# Shaping a minibinder against a Woesebacteria HTH crp-type protein

A methionine sits at the heart of this site, offering its flexible, greasy side chain from the middle of a long helix. It belongs to the target, an HTH crp-type domain-containing protein from Candidatus Woesebacteria. All structures and effects on binding described here come from computational prediction, not from laboratory measurement.

Target sequence: MVEPNTSQKIEDFFSKYKKLDYKKGDTLIHGEDEPQGIYYLVKGNVRMFSLTADGKEFTLNIFKPNSYFPMIWAIADIPNAYYYEAMSDIEVVRAPKNDVLTKLIKNDQKVLFELTKRIMVGMGGLLTRIQYLLTADAHQRVASVIVMLTKRFGEKKKDKMIIEIPFTHQEIANLAGLTRETTSLELKKMTDKKLVYRKGKMWVINDLNKLVEESLIILDEKPLPYTF

Starting 90-residue minibinder: MKVEDFDIGKYGLEGNEDFIDQLNEALEKVDSGDFEELFEGYRDIVAIFIEFMAENPPTLDQVKKLLRLFYEVLAYVLEKAIEIKKKKKQ

Here is the predicted structure of the unmutated complex.
Amino acid sequence: MVEPNTSQKIEDFFSKYKKLDYKKGDTLIHGEDEPQGIYYLVKGNVRMFSLTADGKEFTLNIFKPNSYFPMIWAIADIPNAYYYEAMSDIEVVRAPKNDVLTKLIKNDQKVLFELTKRIMVGMGGLLTRIQYLLTADAHQRVASVIVMLTKRFGEKKKDKMIIEIPFTHQEIANLAGLTRETTSLELKKMTDKKLVYRKGKMWVINDLNKLVEESLIILDEKPLPYTF
Amino acid sequence: MKVEDFDIGKYGLEGNEDFIDQLNEALEKVDSGDFEELFEGYRDIVAIFIEFMAENPPTLDQVKKLLRLFYEVLAYVLEKAIEIKKKKKQ
């Protein structure tokens, strides 16, 4: 359980550092580079991805406001292997690694526990996503991605769910581990079944329960936070 | 696989028998050869680590060791999941 005092301590710590702005598409951390520090996401979204051997992108996580990254590099001294890219115009605050270790978490076991818990839950959620990548066909993968995006970024409006972040077919493909063309085909099938449709740049979910039936996601399972 | 196979002395976990027993039970599910059991075991592992830290608030040095062990255990889970996938293709 996140305590209000712990969240406030973290926010107070980062409030001492300069705000930085990035535009959609900007890279915050290049793969295999040592990060310049720990980023606190104030506004917008950041995606974490790797490159396959043939240069294709595979999106591992999408961070939303009040996220911190890369925390496993900072706490566990595991070298960074991933790209972090702005998915929208964003506002972040960046603190040096040593400041985070010595000024935020040293001698504060509650903050240390909260940050470590978020890392473990995040890594746990990644393996859940790998489950459907290993076991699902293309249709199930795309349905699973859409269900997960709805759970993480969806907002109920009347009797429908709207994913409040625009996702292109390519961005969905990067999450599903598929080509854009295959993803577009599966999205068309779902649209023809009236399970989803596009309104402007947003995806609208007409019947979440029926979409779940076509996915590998179980709605009533007690959630671990998903990493994408 | 057993937690002892990860050289638990390296991670400072000697004497934490309940934690070790819980992890070994979860690893049996991971080793089962079945995806559903494997992912159940994996979710158990995440919960076991979080509960252990809640009951035994660790220092920063202890957290580094716990995270490294956690990372190795999750890598093992992934390896086993890939093995199950390969067997189903045969």
């Amino acid at each position: 359980m996140v305590e209000p005092n712990t969240s406030q301590k973290i926010e107070d710590f980062f409030s001492k550092y300069k705000k930085l702005d990035y535009k959609k598409g900007d890279t915050l951390i290049h793969g295999e580079d040592e990060p310049q520090g720990i980023y606190y996401l104030v506004k917008g979204n950041v995606r974490m991805f790797s490159l396959t051997a043939d240069g294709k992108e595979f999106t591992l996580n999408i961070f939303k406001p009040n996220s911190y990254f890369p925390m496993i590099w900072a706490i566990a001294d595991i070298p960074n292997a991933y790209y972090y890219e702005a998915m929208s115009d964003i506002e972040v605050v960046r603190a040096p690694k040593n400041d985070v270790l010595t000024k935020l978490i040293k001698n504060d076991q509650k903050v240390l526990f909260e940050l470590t818990k978020r890392i473990m839950v995040g890594m746990g959620g990644l393996l859940t996503r790998i489950q459907y990548l290993l076991t699902a066909d293309a249709h199930q993968r795309v349905a699973s991605v859409i269900v997960m995006l709805t759970k993480r970024f969806g907002e109920k409006k009347k009797d429908k769910m709207i994913i409040e972040i625009p996702f292109t077919h390519q961005e969905i493909a990067n999450l599903a581990g598929l080509t854009r063309e295959t993803t577009s085909l599966e999205l068309k099938k779902m649209t023809d079944k009236k399970l989803v449709y596009r309104k402007g740049k947003m995806w609208v979910i007409n019947d979440l329960n029926k979409l779940v039936e076509e996915s590998l996601i179980i709605l009533d399972e007690k959630p671990l936070p998903y990493t994408f | 696989m057993k937690v002892e196979d990860f050289d638990i002395g390296k991670y400072g976990l000697e004497g934490n028998e309940d934690f070790i027993d819980q992890l070994n039970e979860a690893l049996e599910k991971v080793d089962s050869g079945d995806f559903e059991e494997l992912f159940e075991g994996y979710r158990d592992i995440v919960a076991i680590f979080i509960e252990f830290m809640a009951e035994n608030p660790p220092t920063l040095d202890q957290v580094k060791k716990l995270l490294r062990l956690f990372y190795e255990v999750l890598a093992y889970v992934l390896e086993k999941a890939i093995e199950i996938k390969k067997k189903k293709k045969q």

That methionine is target M120, and binder helices 2 and 3 lie against it. Residues numbered above 90 are always the target's, and lower numbers are the binder's unless marked otherwise. Each design is compared with the parent sequence, meaning the best one so far.

## Design 1: A81L

A81, on helix 3, only grazes target L134. Swapped into the parent sequence, A81L severely impairs predicted binding. The leucine packs against Q131 and L134, but V46 loses its contact with L224. The extra bulk may shift how the helices sit, so alanine stays.

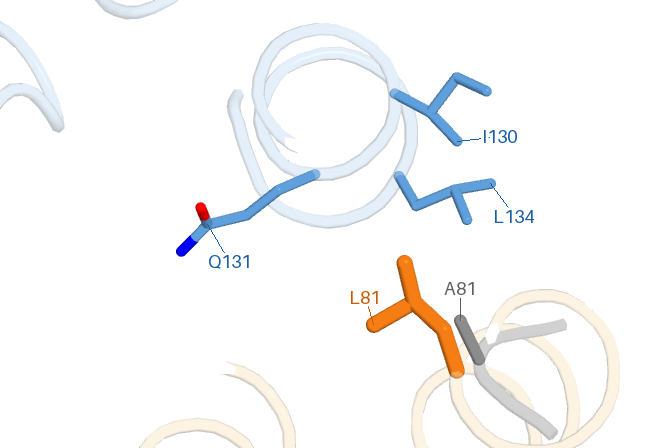
A81L beside target I130, Q131 and L134, with the old side chain gray, the new one orange and target residues blue. Dashes in these pictures mark polar contacts in a single prediction; only those that persist from model to model count as bonds in the text.

## Design 2: P57N

P57, in the loop between helices 2 and 3, makes a backbone hydrogen bond to target Q109. The predicted verdict on P57N is a gain, and it is carried forward. Asparagine only brushes Q109, while F39 picks up L127. A less constrained, polar loop residue may let the helices settle better.

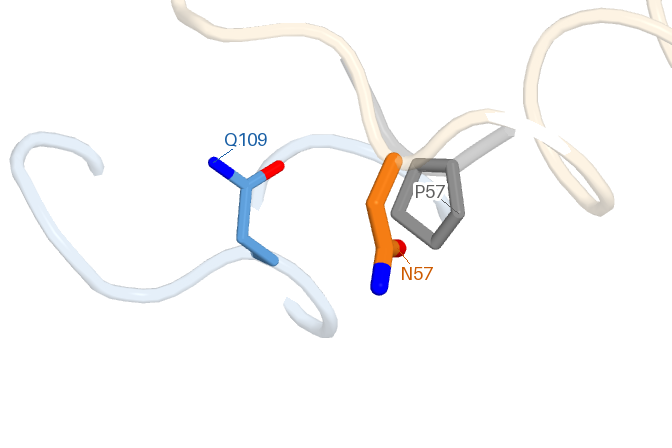
P57N next to target Q109.

## Design 3: N57L

The parent's N57 has only a glancing contact with Q109. N57L leaves the design a weaker binder in the prediction, and asparagine stays. Leucine restores the backbone bond to Q109 and adds packing on F113, so the contacts do not explain the loss. Asparagine may simply suit the loop's shape better.

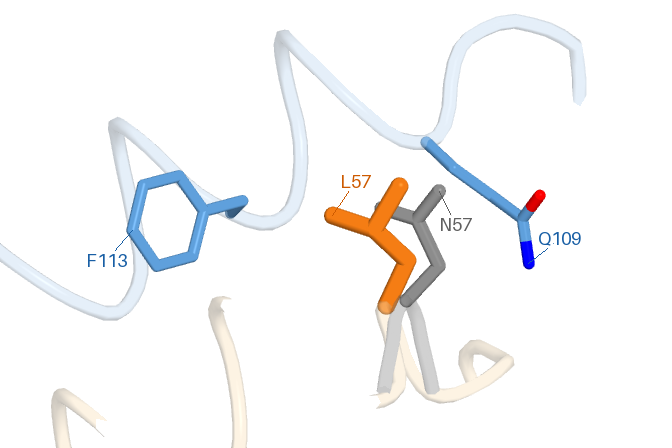
N57L with target Q109 and F113.

## Design 4: F39Q/R68Q

F39 on helix 2 rests against L127 and Q131, while R68 on helix 3 hydrogen-bonds to the backbone of target A76 and D77. With F39Q/R68Q present, the binder's hold is expected to tighten, and both changes join the parent sequence.

Q39 only skims Q131 and Y132, and Q68 both bonds to and packs against target A76. Y42 gains a hydrogen bond and packing with T128, and F35 reaches Q131. Better seating of helix 2 could explain the gain, but neither change can be credited alone.

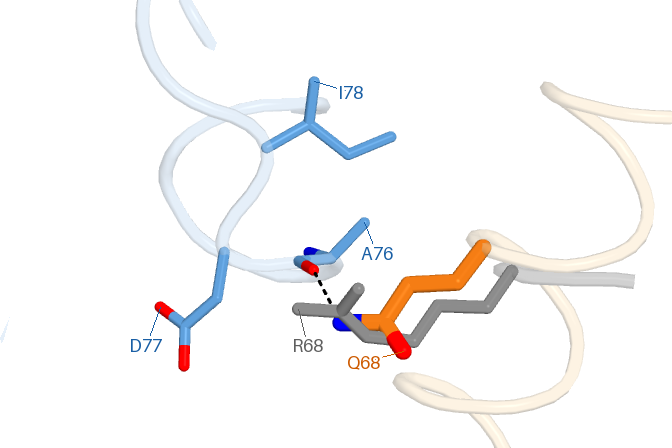
R68Q beside target A76, D77 and I78.

## Design 5: K64Y

K64, on helix 3, lies against target A76 and D77 and forms a salt bridge with the aspartate. Introducing K64Y sharply impairs modelled binding, so lysine stays. Tyrosine keeps the packing but cannot pair charges, which is the likely cost. I50 and L66 also lose M120, and M53 loses K117.

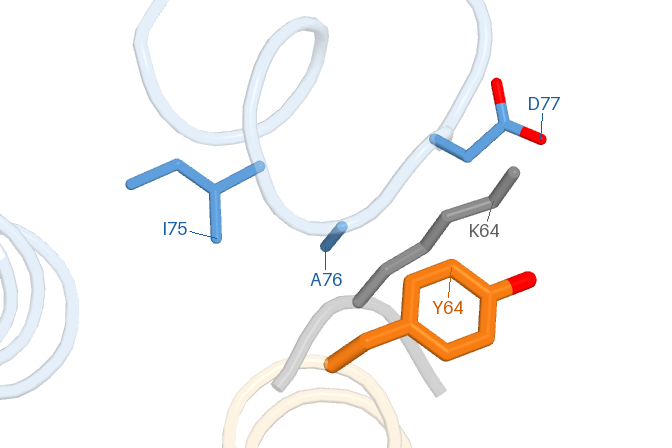
K64Y with target I75, A76 and D77.

## Design 6: N57P/Y71S

Loop residue N57 brushes Q109, and Y71 on helix 3 packs against target I78 and M123. The computed verdict on N57P/Y71S is a loss, and the pair is dropped.

Proline still only brushes Q109, while serine loses target I78 and hardly reaches M123. Q39 gains a hydrogen bond to Q131, but I50, M53 and L60 each shed packing. Removing the ring probably leaves a hydrophobic patch uncovered, though proline has already fared worse at 57 and may share the blame.

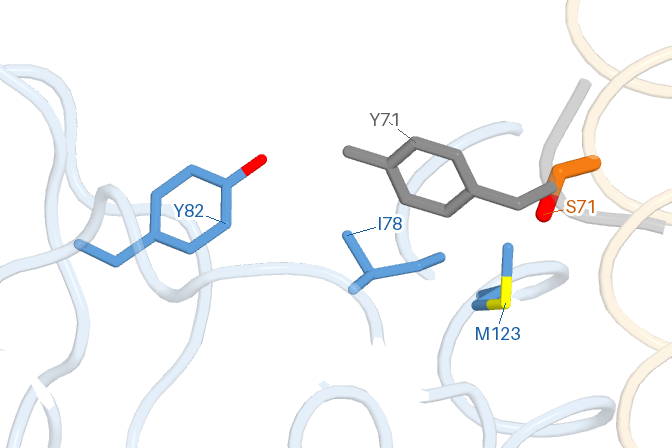
Y71S near target I78, Y82 and M123.

## Design 7: A54P

A54 touches F113 near the end of helix 2. A54P leaves an about equally good binder by prediction, and the parent is unchanged. Proline makes no steady target contact, and Y42 and M53 lose some packing. P58 now meets F113, which may compensate.

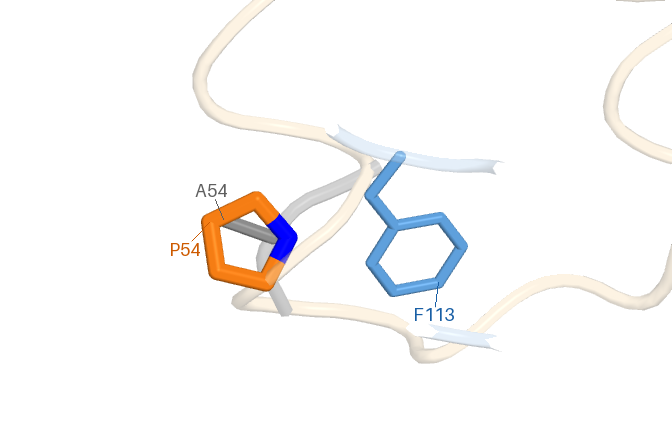
A54P beside target F113.

## Design 8: F49L

F49, on helix 2, sits against the central M120. With F49L in place, the binder's hold is predicted to loosen, so phenylalanine stays. Leucine still contacts M120 and I50 gains F113, but Y42 loses packing on T128 and Q131, and M53 on K117. Aromatic rings pair well with methionine sulfur, and the smaller leucine may support this helix less well.

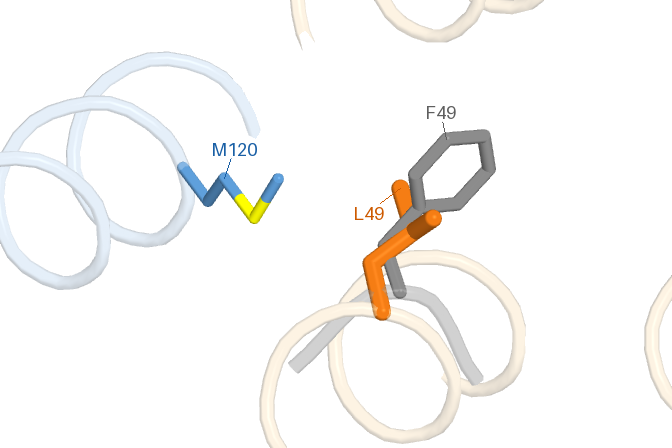
F49L against target M120.

## Design 9: M53Y/L67I

M53 on helix 2 covers F113, T116, K117 and M120, while L67 on helix 3 spans target I75, A76, T116, I119 and M120. Put into the parent sequence, M53Y/L67I greatly impairs predicted binding and is discarded.

Both positions lose M120, and the tyrosine also gives up K117, despite adding a hydrogen bond to the F113 backbone. A rigid ring and a beta-branched side chain probably fit this central patch poorly, although their effects cannot be separated.

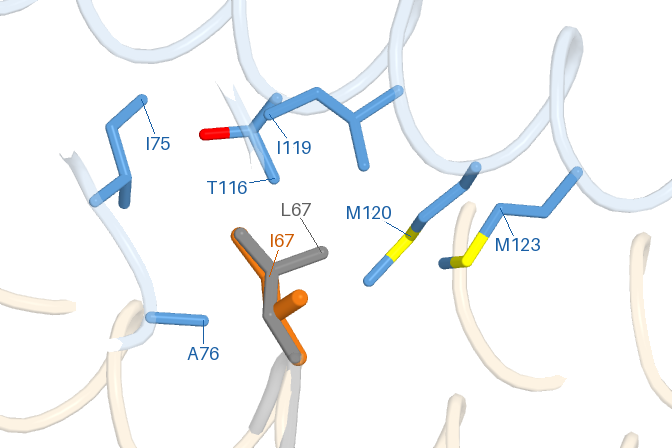
L67I among target I75, A76, T116, I119, M120 and M123.

## Design 10: L66I

L66, on helix 3, also packs against M120. The predicted verdict on L66I is neutral, and leucine is retained. Isoleucine only grazes M120, and M53 loses K117, suggesting that neither contact is decisive by itself.

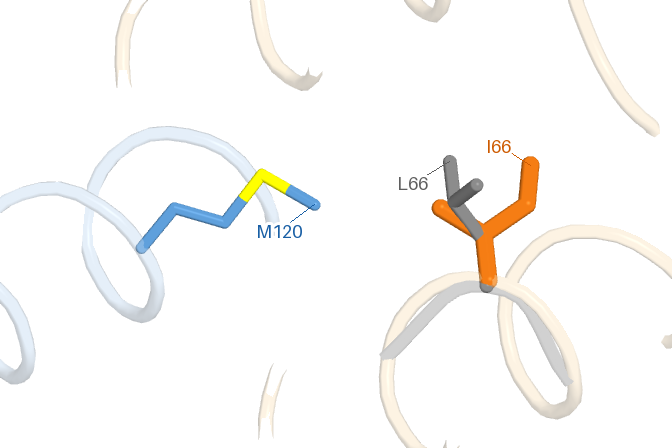
L66I next to target M120.

## Design 11: L60R/L66Y

L60, at the start of helix 3, nestles against L101 and L112, and L66 meets M120. L60R/L66Y leaves a weaker predicted binder and is set aside. Arginine keeps both leucine contacts, tyrosine finds no stable partner, and M53 loses K117. The cost could come from charge in a greasy patch, from the larger ring at 66, or from both.

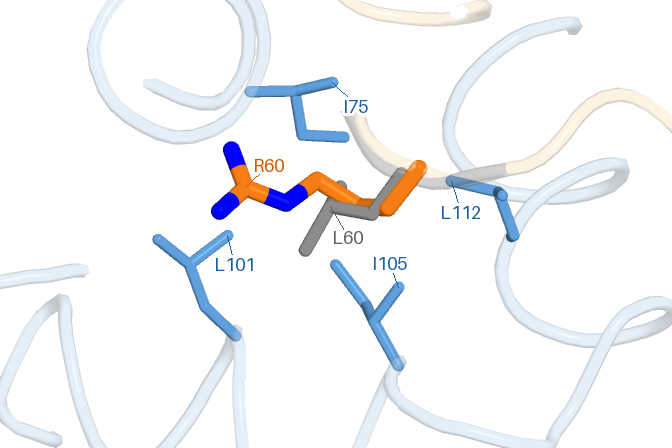
L60R among target I75, L101, I105 and L112.

## Design 12: P58A

In the parent's loop, P58 makes a backbone hydrogen bond to Q109. With P58A present, the modelled hold loosens, so proline stays. The bond survives, and I50 and L78 gain packing, but F35 loses T135 and Y42 lets go of T128. Proline's rigidity here may help orient the helices.

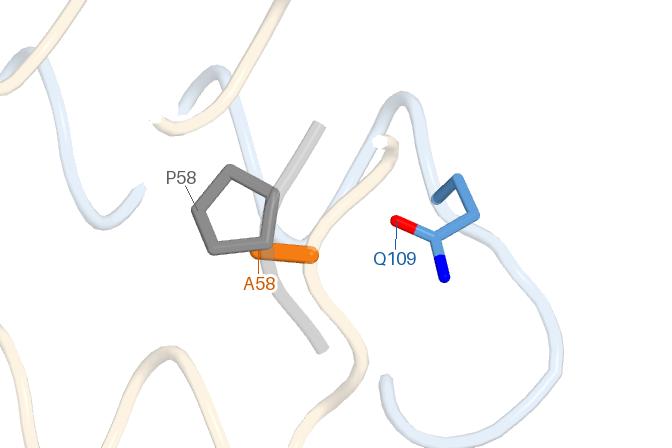
P58A beside target Q109.

## Design 13: A54P/P58A

A54 rests on F113, and the backbone of P58 bonds to Q109. Swapped in together, A54P/P58A heavily impairs computed binding, and neither is kept.

A58 retains the bond, P54 skims F113 and E55 moves onto it, while I50 loses K117 and L60 loses L112. The pair does worse than either change alone. Perhaps A54P is tolerated only while P58 is there to take over the F113 contact.

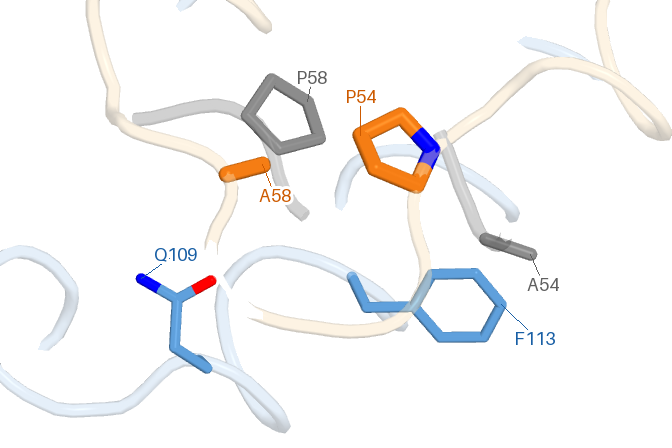
A54P/P58A with target Q109 and F113.

## Design 14: I50T/K64R

I50 on helix 2 packs against K117 and M120, and K64 contacts target A76 and pairs with target D77. I50T/K64R leaves a much weaker binder in the prediction, so the parent stands.

Threonine keeps only K117. Arginine retains the packing and bonds to the backbone of target I75, but forms no salt bridge despite its charge. F35 and Y42 lose contacts, although Y42 gains L224 and L78 gains I130. The missing ion pair and thinner cover on M120 are both plausible causes.

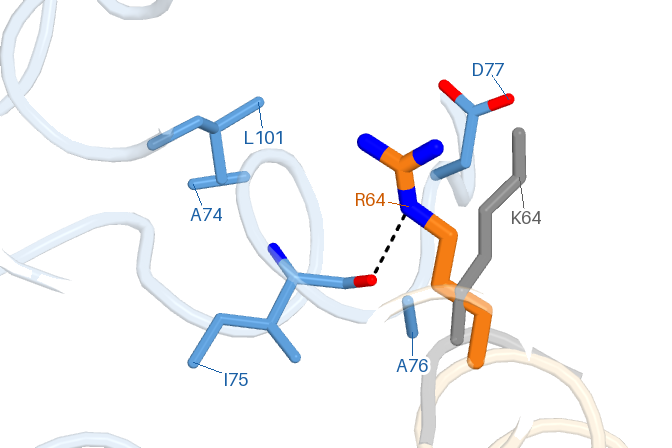
K64R near target A74, I75, A76, D77 and L101.

## Design 15: A54G

The methyl group of A54 lies against F113. With A54G present, the binder's hold is expected to stay about the same, and alanine remains. Glycine scarcely reaches F113, while M53 loses K117 and L66 loses M120. As with A54P alone, the alanine contact looks dispensable.

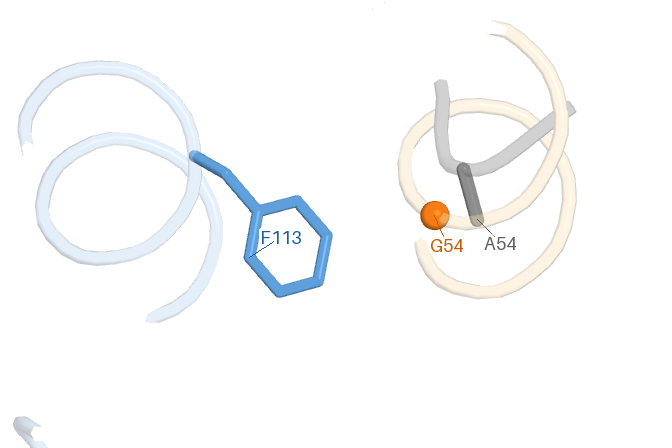
A54G beside target F113.

## Design 16: L78F

Binder L78, on helix 3, packs against L127. The computed verdict on L78F is neutral, and it is not adopted. The ring reaches I130 as well as L127, but Y42 loses packing on T128 and Q131, and M53 on K117. These shifts may cancel out.

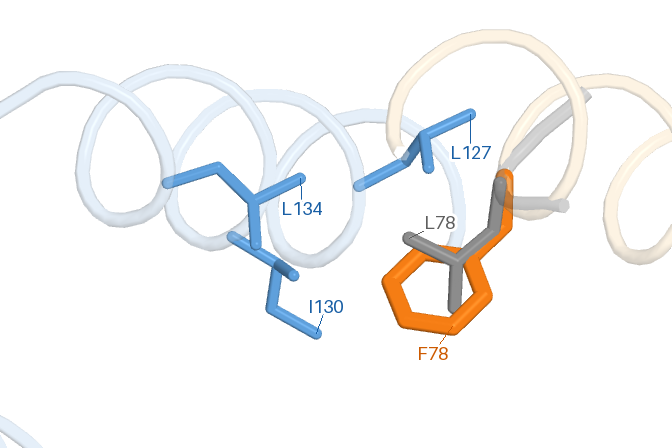
L78F with target L127, I130 and L134.

## Design 17: F35S

F35, on helix 2, lies against Q131 and T135. Swapped into the parent sequence, F35S boosts predicted binding and is kept.

Serine hydrogen-bonds to Q131 through both backbone and side chain, and Y42 trades its packing on Q131 for another hydrogen bond. I50 gains F113, while M53 loses K117 and L74 loses L127. The glutamine's amide seems better served by hydroxyl partners than by a bulky hydrophobe.

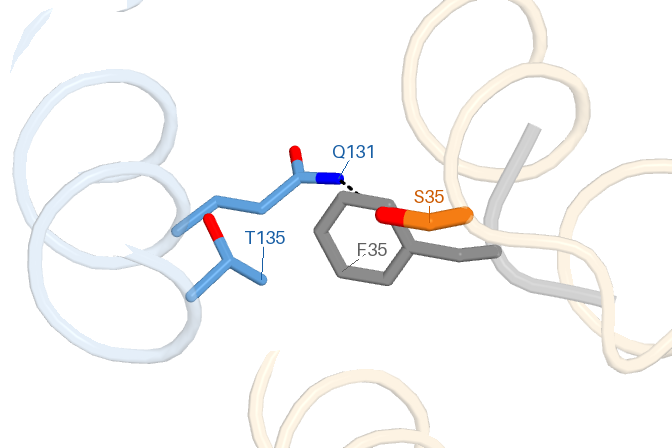
F35S beside target Q131 and T135.

## The final design and what the target wants

The best sequence is design 17, which carries F35S/F39Q/P57N/R68Q. It is predicted to bind far better than the start, and its interface is modelled with confidence.

Final sequence: MKVEDFDIGKYGLEGNEDFIDQLNEALEKVDSGDSEELQEGYRDIVAIFIEFMAENNPTLDQVKKLLQLFYEVLAYVLEKAIEIKKKKKQ

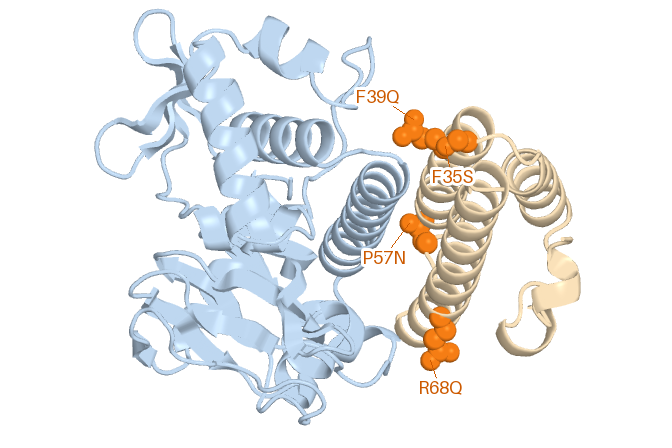
The final complex, with the target pale blue, the binder pale orange and side chains that differ from the start as orange spheres.

The predictions favor a hydrophobic center, with binder F49, I50, M53, L67 and F70 surrounding target M120. On one side, L60 and V63 cover L112, and on the other, Y71 and L74 cover M123. Phenylalanine does better than leucine at 49, whereas the evidence for I50, M53, L60, L67 and Y71 comes from contacts and paired changes.

Around that center, they favor polar side chains: S35 and Y42 bonding to Q131, Y42 also bonding to T128, and K64 pairing with target D77. Glutamines at 39 and 68 help when introduced together, and the loop does best with N57 followed by P58.

Positions 54, 66 and 78 tolerate the single changes tried, without benefit. The predictions argue against leucine's bulk at 81, losing the salt bridge at 64, combining A54P with P58A, and replacing M53 and L67 together with tyrosine and isoleucine.